The starting design was an 81-residue minibinder with three helices, set against a DUF2489 domain-containing protein from an unclassified Lysobacter. Its first helix lay along the target's helices, while its second and third helices and the loop between them met the target's extended C-terminal tail.

Target sequence: MDAETLRFLITIVGATATFCWGLWTWRTARRDQLQAQRQEGERLAEARRIEATRPFLEKQLELYAEAARVCARIASAHDGADAVARFWELYWGELALVENREVEAKMVQFGQALQYMPEDRSELRHRALELAAACRASLARSWGVDAWVAPDLASERSGPPKRA

Starting binder sequence: SEEERERREDRLFELAMLGNELAFLVATKGGGSPRIRRLLEEAQEFYNWAYRELQYPDYNADLVEDAIREIKELLEEVIAS

Co-folded model of the target and the binder:
Amino acid sequence: MDAETLRFLITIVGATATFCWGLWTWRTARRDQLQAQRQEGERLAEARRIEATRPFLEKQLELYAEAARVCARIASAHDGADAVARFWELYWGELALVENREVEAKMVQFGQALQYMPEDRSELRHRALELAAACRASLARSWGVDAWVAPDLASERSGPPKRA
Amino acid sequence: SEEERERREDRLFELAMLGNELAFLVATKGGGSPRIRRLLEEAQEFYNWAYRELQYPDYNADLVEDAIREIKELLEEVIAS
């Protein structure tokens, strides 16, 4: 192979490599750009879903927190008559508008315990905790957030934390 | 004694319900300002400590009640924000 032919082949290979590198770089950049646009679109769609349902989600949070609090007061014998009245108002009214099937089931179970075992504080506490857990699970699904993390039971006993 | 066991169960229940309220606020306000996140983190620290302390038969009831009070104050501050 003479020097003229070798020089010609080197030029063609160099030009081809430069062109291929440019195409590969452009395709990589375009792919990255399209992925970024897709991720941005997904983030915006999620934000719009939350914003469109915010009035319902805020009402759901309010009523679930109140339902759990009311059941806790009944189970702890605080404000018994007022709390019982409020429980039935929630059961037959406002809570039914925002609850899912699991929360409804736990409201039924607490109501049954209240009607048939009103002196059994251990049963009422158990049902109140089950209702609270159902409310948490329902909120986690509605708001699209992770569930609460259980406490870490480290092996060593320590002193109380200090407030900052 | 039966009375001491009942008081421990009452404190566990009260703490569990505060833990539930803490979970609600973490889920809904945990993405908020750095101040709100610090308040929730502090409440979580008191909750974790109090829950662990209540596992001991000789737990310090006064310190647990103080921790419960601190959790309530922290969560009220988050709600007010």

All structures and binding effects here were computed rather than measured, so even the plausible ones are only predictions.

On the binder's first helix, Glu6, Glu9 and Asp10 formed salt bridges with the target's Arg125, while Phe13, Met17 and Phe24 rested on a surface rich in alanine and leucine. Further on, the binder's Trp49 lay against Gly159, Pro160 and Pro161 of the tail, and acidic side chains paired with the target's Arg157 and Arg163.

The first variant put tryptophan in place of Tyr56, a binder loop residue that leaned on the target's Arg157 and hydrogen-bonded to its backbone. Predicted affinity was about the same, and the starting design remained the running best. Tryptophan kept the contact but lost the hydrogen bond, which suggests that an aromatic face against this arginine was enough.

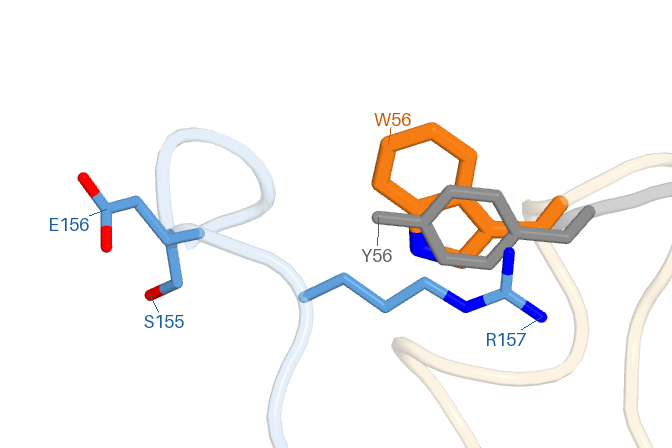
Tryptophan in place of Tyr56 near the target's Ser155, Glu156 and Arg157, with the old side chain gray, the new one orange and target residues blue. Throughout, dashed lines are the polar contacts of just the one model drawn; only those that persist from model to model count as bonds in the text.

Next came serine in place of Glu77, on the binder's third helix, where the glutamate formed a salt bridge with the target's Arg163. The edit was predicted to be harmless but brought no gain, and it was not kept. Serine made no lasting contact with the target. The binder's Glu70 and Glu73 also paired with Arg163, so a third acid was probably dispensable.

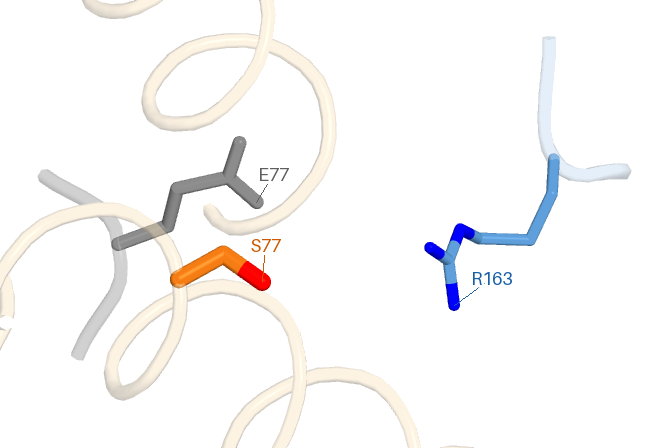
Serine in place of Glu77, shown with the target's Arg163.

Phenylalanine in place of Glu9 changed one of the first-helix acids paired with the target's Arg125. This was expected to help, and the variant became the running best. The ring lay against the target's Ala72, Arg125 and Leu129, and the binder's Glu2 picked up a salt bridge to Arg125. The binder's Phe13 also shifted, leaving Ala75, Arg125 and Ala128 for Ala68 and Arg69. Covering a nonpolar patch was likely worth more than one ion pair, particularly with other acids available to the arginine.

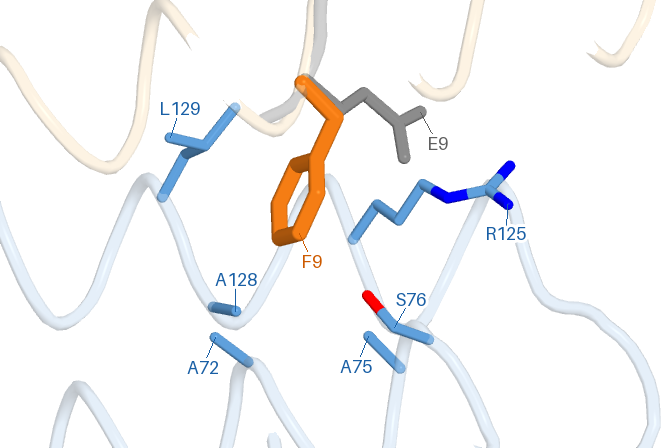
Phenylalanine in place of Glu9 among the target's Ala72, Arg125, Ala128 and Leu129, with the old binder laid onto the new pose.

The following variant had leucine in place of Phe9, whose ring spanned the target's Ala72, Arg125 and Leu129. Predicted affinity was lower than for the running best. Leucine reached only Arg125, and the binder's Phe13 slid back toward Ala128. Being hydrophobic was apparently insufficient without the reach and breadth of the ring.

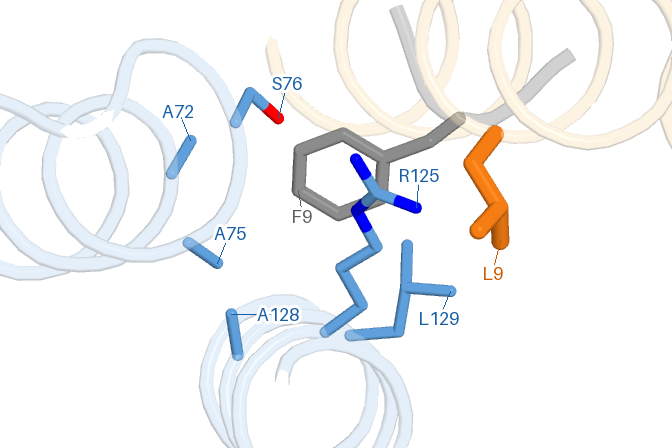
Leucine in place of Phe9, with the target's Ala72, Arg125, Ala128 and Leu129.

Histidine in place of Phe9 offered a different ring to the same three target residues. The predicted effect was negative. No reliable bound arrangement emerged, so there were no new contacts to interpret, but a smaller, more polar ring would plausibly be a poor cover for alanine and leucine.

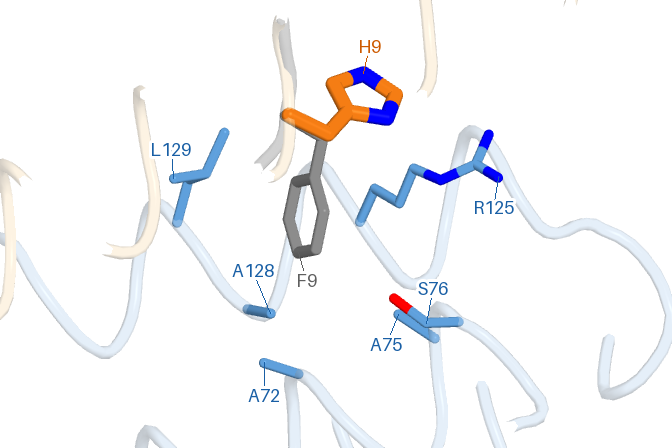
Histidine in place of Phe9 near the target's Ala72, Arg125 and Leu129, with the variant laid onto the earlier design's pose.

Valine in place of Phe9 presented that patch with a short, branched side chain. It was expected to hurt, and phenylalanine stayed. The binder's placement was again uncertain. Valine probably could not reach across the patch, and it is also a relatively poor helix former. Taken together, the variants here pointed to a need for both size and nonpolar character.

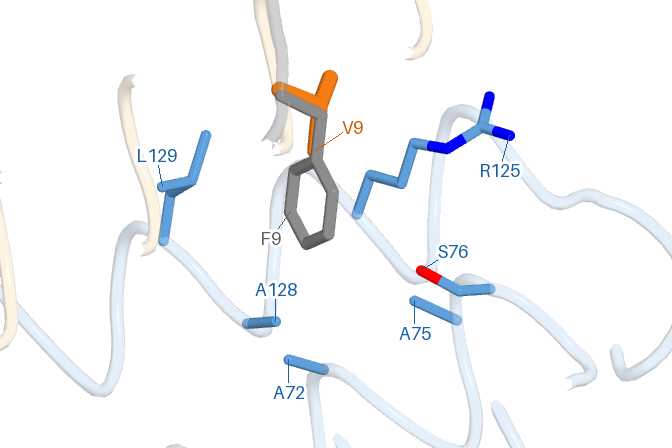
Valine in place of Phe9 near the target's Ala72, Arg125 and Leu129, with the variant laid onto the earlier design's pose.

Further along the first helix, arginine went in place of Asn20. In the running best, this asparagine touched the target's Arg136 and Leu139 and hydrogen-bonded to the backbone of Arg136. Predicted affinity was far lower, and the edit was dropped. The modelled complex was too uncertain to show why, though a long, positive side chain would have faced a largely nonpolar site with a target arginine already at its edge.

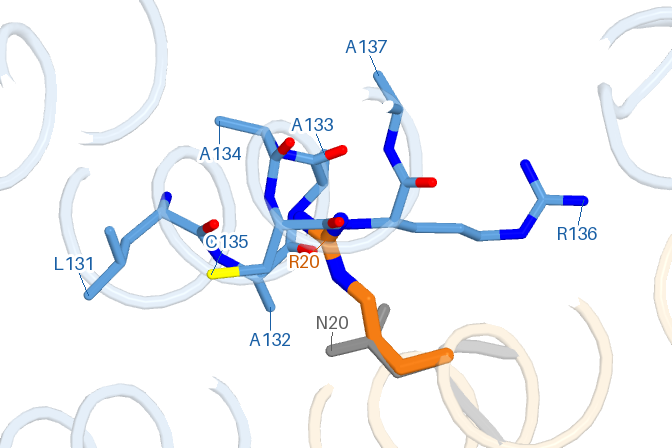
Arginine in place of Asn20 beside the target's Ala132, Cys135 and Arg136, with the variant laid onto the earlier design's pose.

On the second helix, glutamine in place of Arg52 altered a residue that touched the target's Leu153 and Ser155 and hydrogen-bonded to the backbone of Ser155. The predicted effect was neutral, leaving the running best unchanged. Glutamine touched Ala154 and bonded to the backbone of Ala154 and Glu156, while the binder's distant Glu6 lost its salt bridge to Arg125. The tail's exposed backbone seemed able to accommodate either polar side chain.

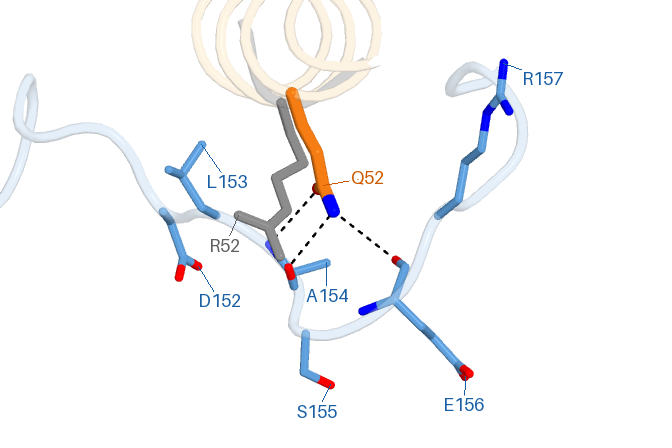
Glutamine in place of Arg52, alongside the target's tail from Asp152 to Arg157.

Methionine in place of Asn20 returned to the position that touched the target's Leu139 and bonded to the backbone of Arg136. Predicted affinity was much higher, and this variant, which also carried Phe9, became the running best. Methionine gave up the hydrogen bond but nestled among the target's Tyr64, Ala132, Cys135, Arg136 and Leu139. A flexible, uncharged side chain probably filled a hydrophobic pocket between the target's helices that asparagine had left partly empty.

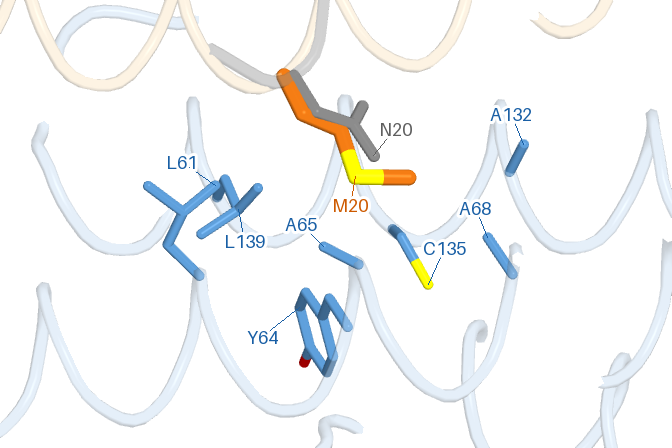
Methionine in place of Asn20, with the target's Leu61, Tyr64, Ala132, Cys135 and Leu139.

The next edit was tryptophan in place of Glu41, a second-helix residue resting against the target's Trp148. It was predicted to be very harmful and was discarded. No trustworthy pose was obtained, so the cause remained unclear. The bulky ring may have crowded Trp148, and an aromatic neighbor on the target was evidently no guarantee of useful stacking.

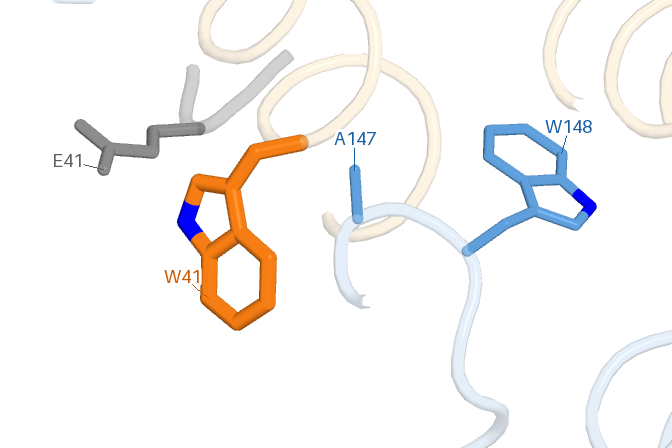
Tryptophan in place of Glu41, shown with the target's Ala147 and Trp148.

Leucine in place of Met17 changed a first-helix residue lying on the target's Ala65 and Arg69. Predicted affinity hardly moved, so methionine was retained. Leucine touched the same two residues, suggesting that this spot accepted a medium-sized nonpolar side chain of either shape.

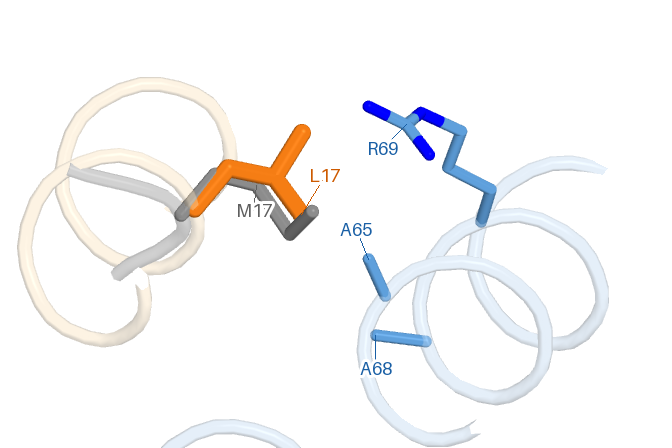
Leucine in place of Met17, near the target's Ala65, Ala68 and Arg69.

Threonine in place of Gly19 added a side chain where the binder's backbone accepted a hydrogen bond from the target's Arg136. The edit was expected to hurt and was not carried forward. The hydrogen bond disappeared, and threonine only grazed the arginine. Contacts shifted elsewhere too, with the binder's Val26 and Glu41 leaving the target's Trp148 and its Tyr47 meeting it. A branched side chain may have obstructed the close approach that glycine allowed.

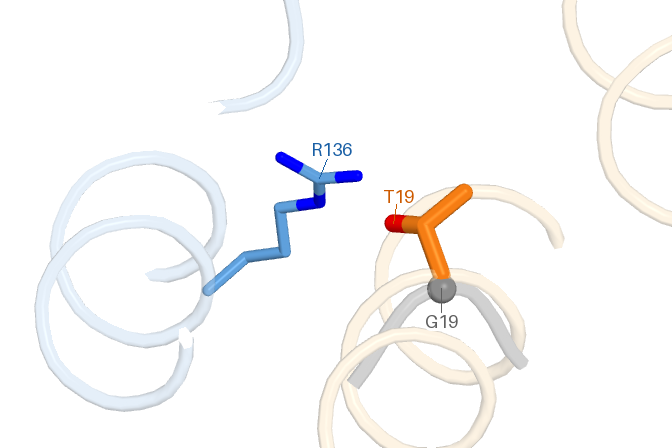
Threonine in place of Gly19, shown with the target's Arg136.

Tyrosine in place of Met20 put an aromatic ring into the pocket lined by the target's Tyr64, Ala132, Cys135, Arg136 and Leu139. The predicted effect was strongly negative, and methionine stayed. Yet tyrosine made plenty of contacts, reaching Leu61, Ala65 and Ala68 and hydrogen-bonding to the backbone of Ala132. It lost Tyr64, however, and the binder's Gly19 lost its bond to Arg136. The contacts alone did not explain so large a drop, but a rigid ring with a polar tip may have fitted badly where methionine could bend.

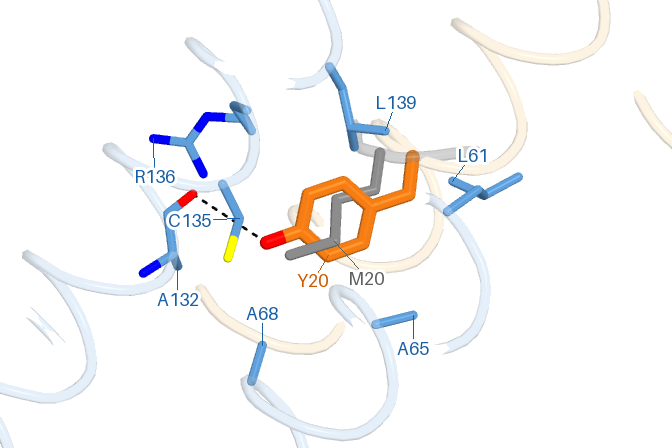
Tyrosine in place of Met20, among the target's Leu61, Ala65, Ala68, Ala132, Cys135, Arg136 and Leu139.

On the third helix, serine went in place of Leu74, which lay against the target's Arg163. Predicted affinity was essentially unchanged, and the edit was left behind. Serine had no stable target contact, and the binder's Glu42 lost a hydrogen bond to the backbone of Ala164. These contacts at the very tip of the tail appeared to contribute little.

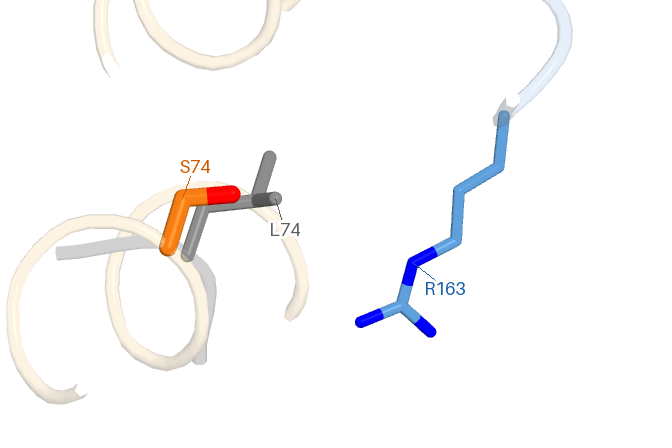
Serine in place of Leu74, shown with the target's Arg163.

Glutamate in place of Ala16 lengthened a first-helix side chain that had only brushed the target's Ala132. This was predicted to be helpful, and the variant became the running best, carrying Phe9 and Met20 with it. Glutamate lay across the target's Ala132 and Ala133 and formed a salt bridge with Arg136. The binder's Gly19 lost its bond to that arginine, and Met20 lost contact with Leu139. The likely benefit came from a side chain whose carbons could cover the alanines while its charged end reached the arginine.

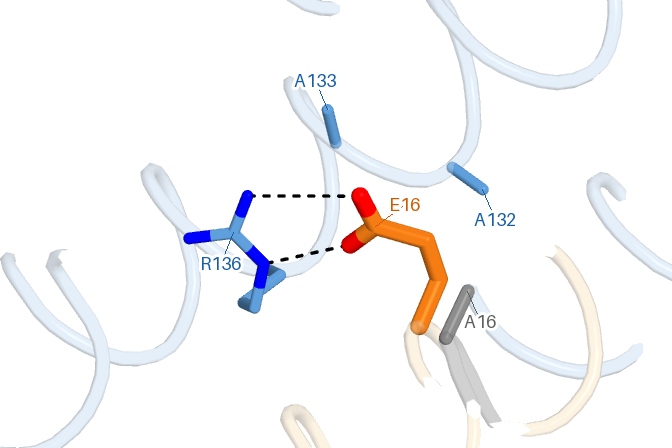
Glutamate in place of Ala16, with the target's Ala132, Ala133 and Arg136.

Serine in place of Leu12 shortened a first-helix residue that touched the target's Leu129. The predicted effect was negligible, and leucine was kept. Serine still touched Leu129, which the binder's Phe9 also covered, so bulk at position 12 seemed to matter little.

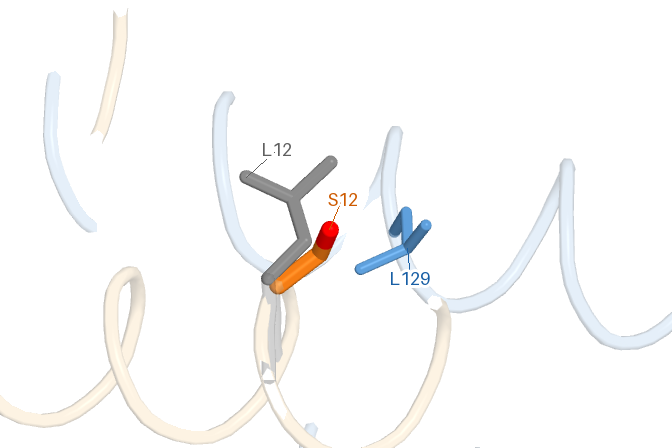
Serine in place of Leu12, shown with the target's Leu129.

The best design overall carried three edits, all on the first helix: phenylalanine in place of Glu9, glutamate in place of Ala16 and methionine in place of Asn20. Its predicted affinity was far higher than that of the starting design, and its interface was modelled with confidence.

Final binder sequence: SEEERERRFDRLFELEMLGMELAFLVATKGGGSPRIRRLLEEAQEFYNWAYRELQYPDYNADLVEDAIREIKELLEEVIAS

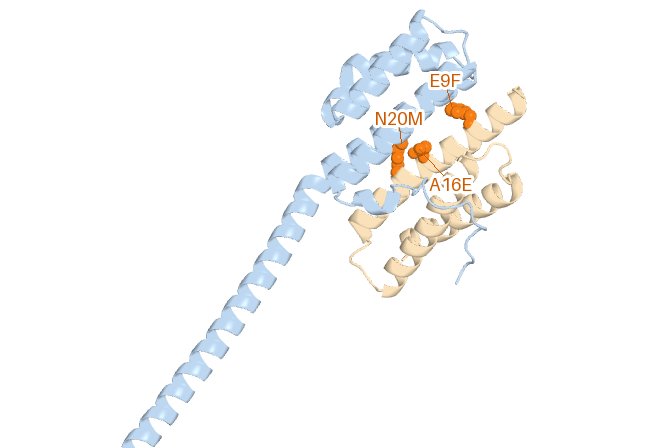
The whole final complex, with the target pale blue, the binder pale orange and the side chains that differ from the start as orange spheres.

For this target, the predictions favored a first helix that fitted nonpolar side chains closely to the target's helical face. Binder position 20 did best with flexible, hydrophobic methionine in the pocket by the target's Tyr64 and Cys135. Position 9 favored a broad phenyl ring over Ala72, Arg125 and Leu129, and position 16 favored an acid long enough to reach Arg136. Position 17 took methionine or leucine equally well. The binder's Phe13, Phe24 and Trp49 sat in the interface from start to finish, but were never varied, so their importance was untested.

The predictions were indifferent to the edits at binder position 12 and at positions 52, 56, 74 and 77 along the target's tail. They argued against smaller or polar side chains at position 9, arginine or tyrosine at 20, threonine at 19 and tryptophan at 41. Where the target offered a nonpolar surface, the right size and shape counted for more in these models than an extra hydrogen bond or salt bridge.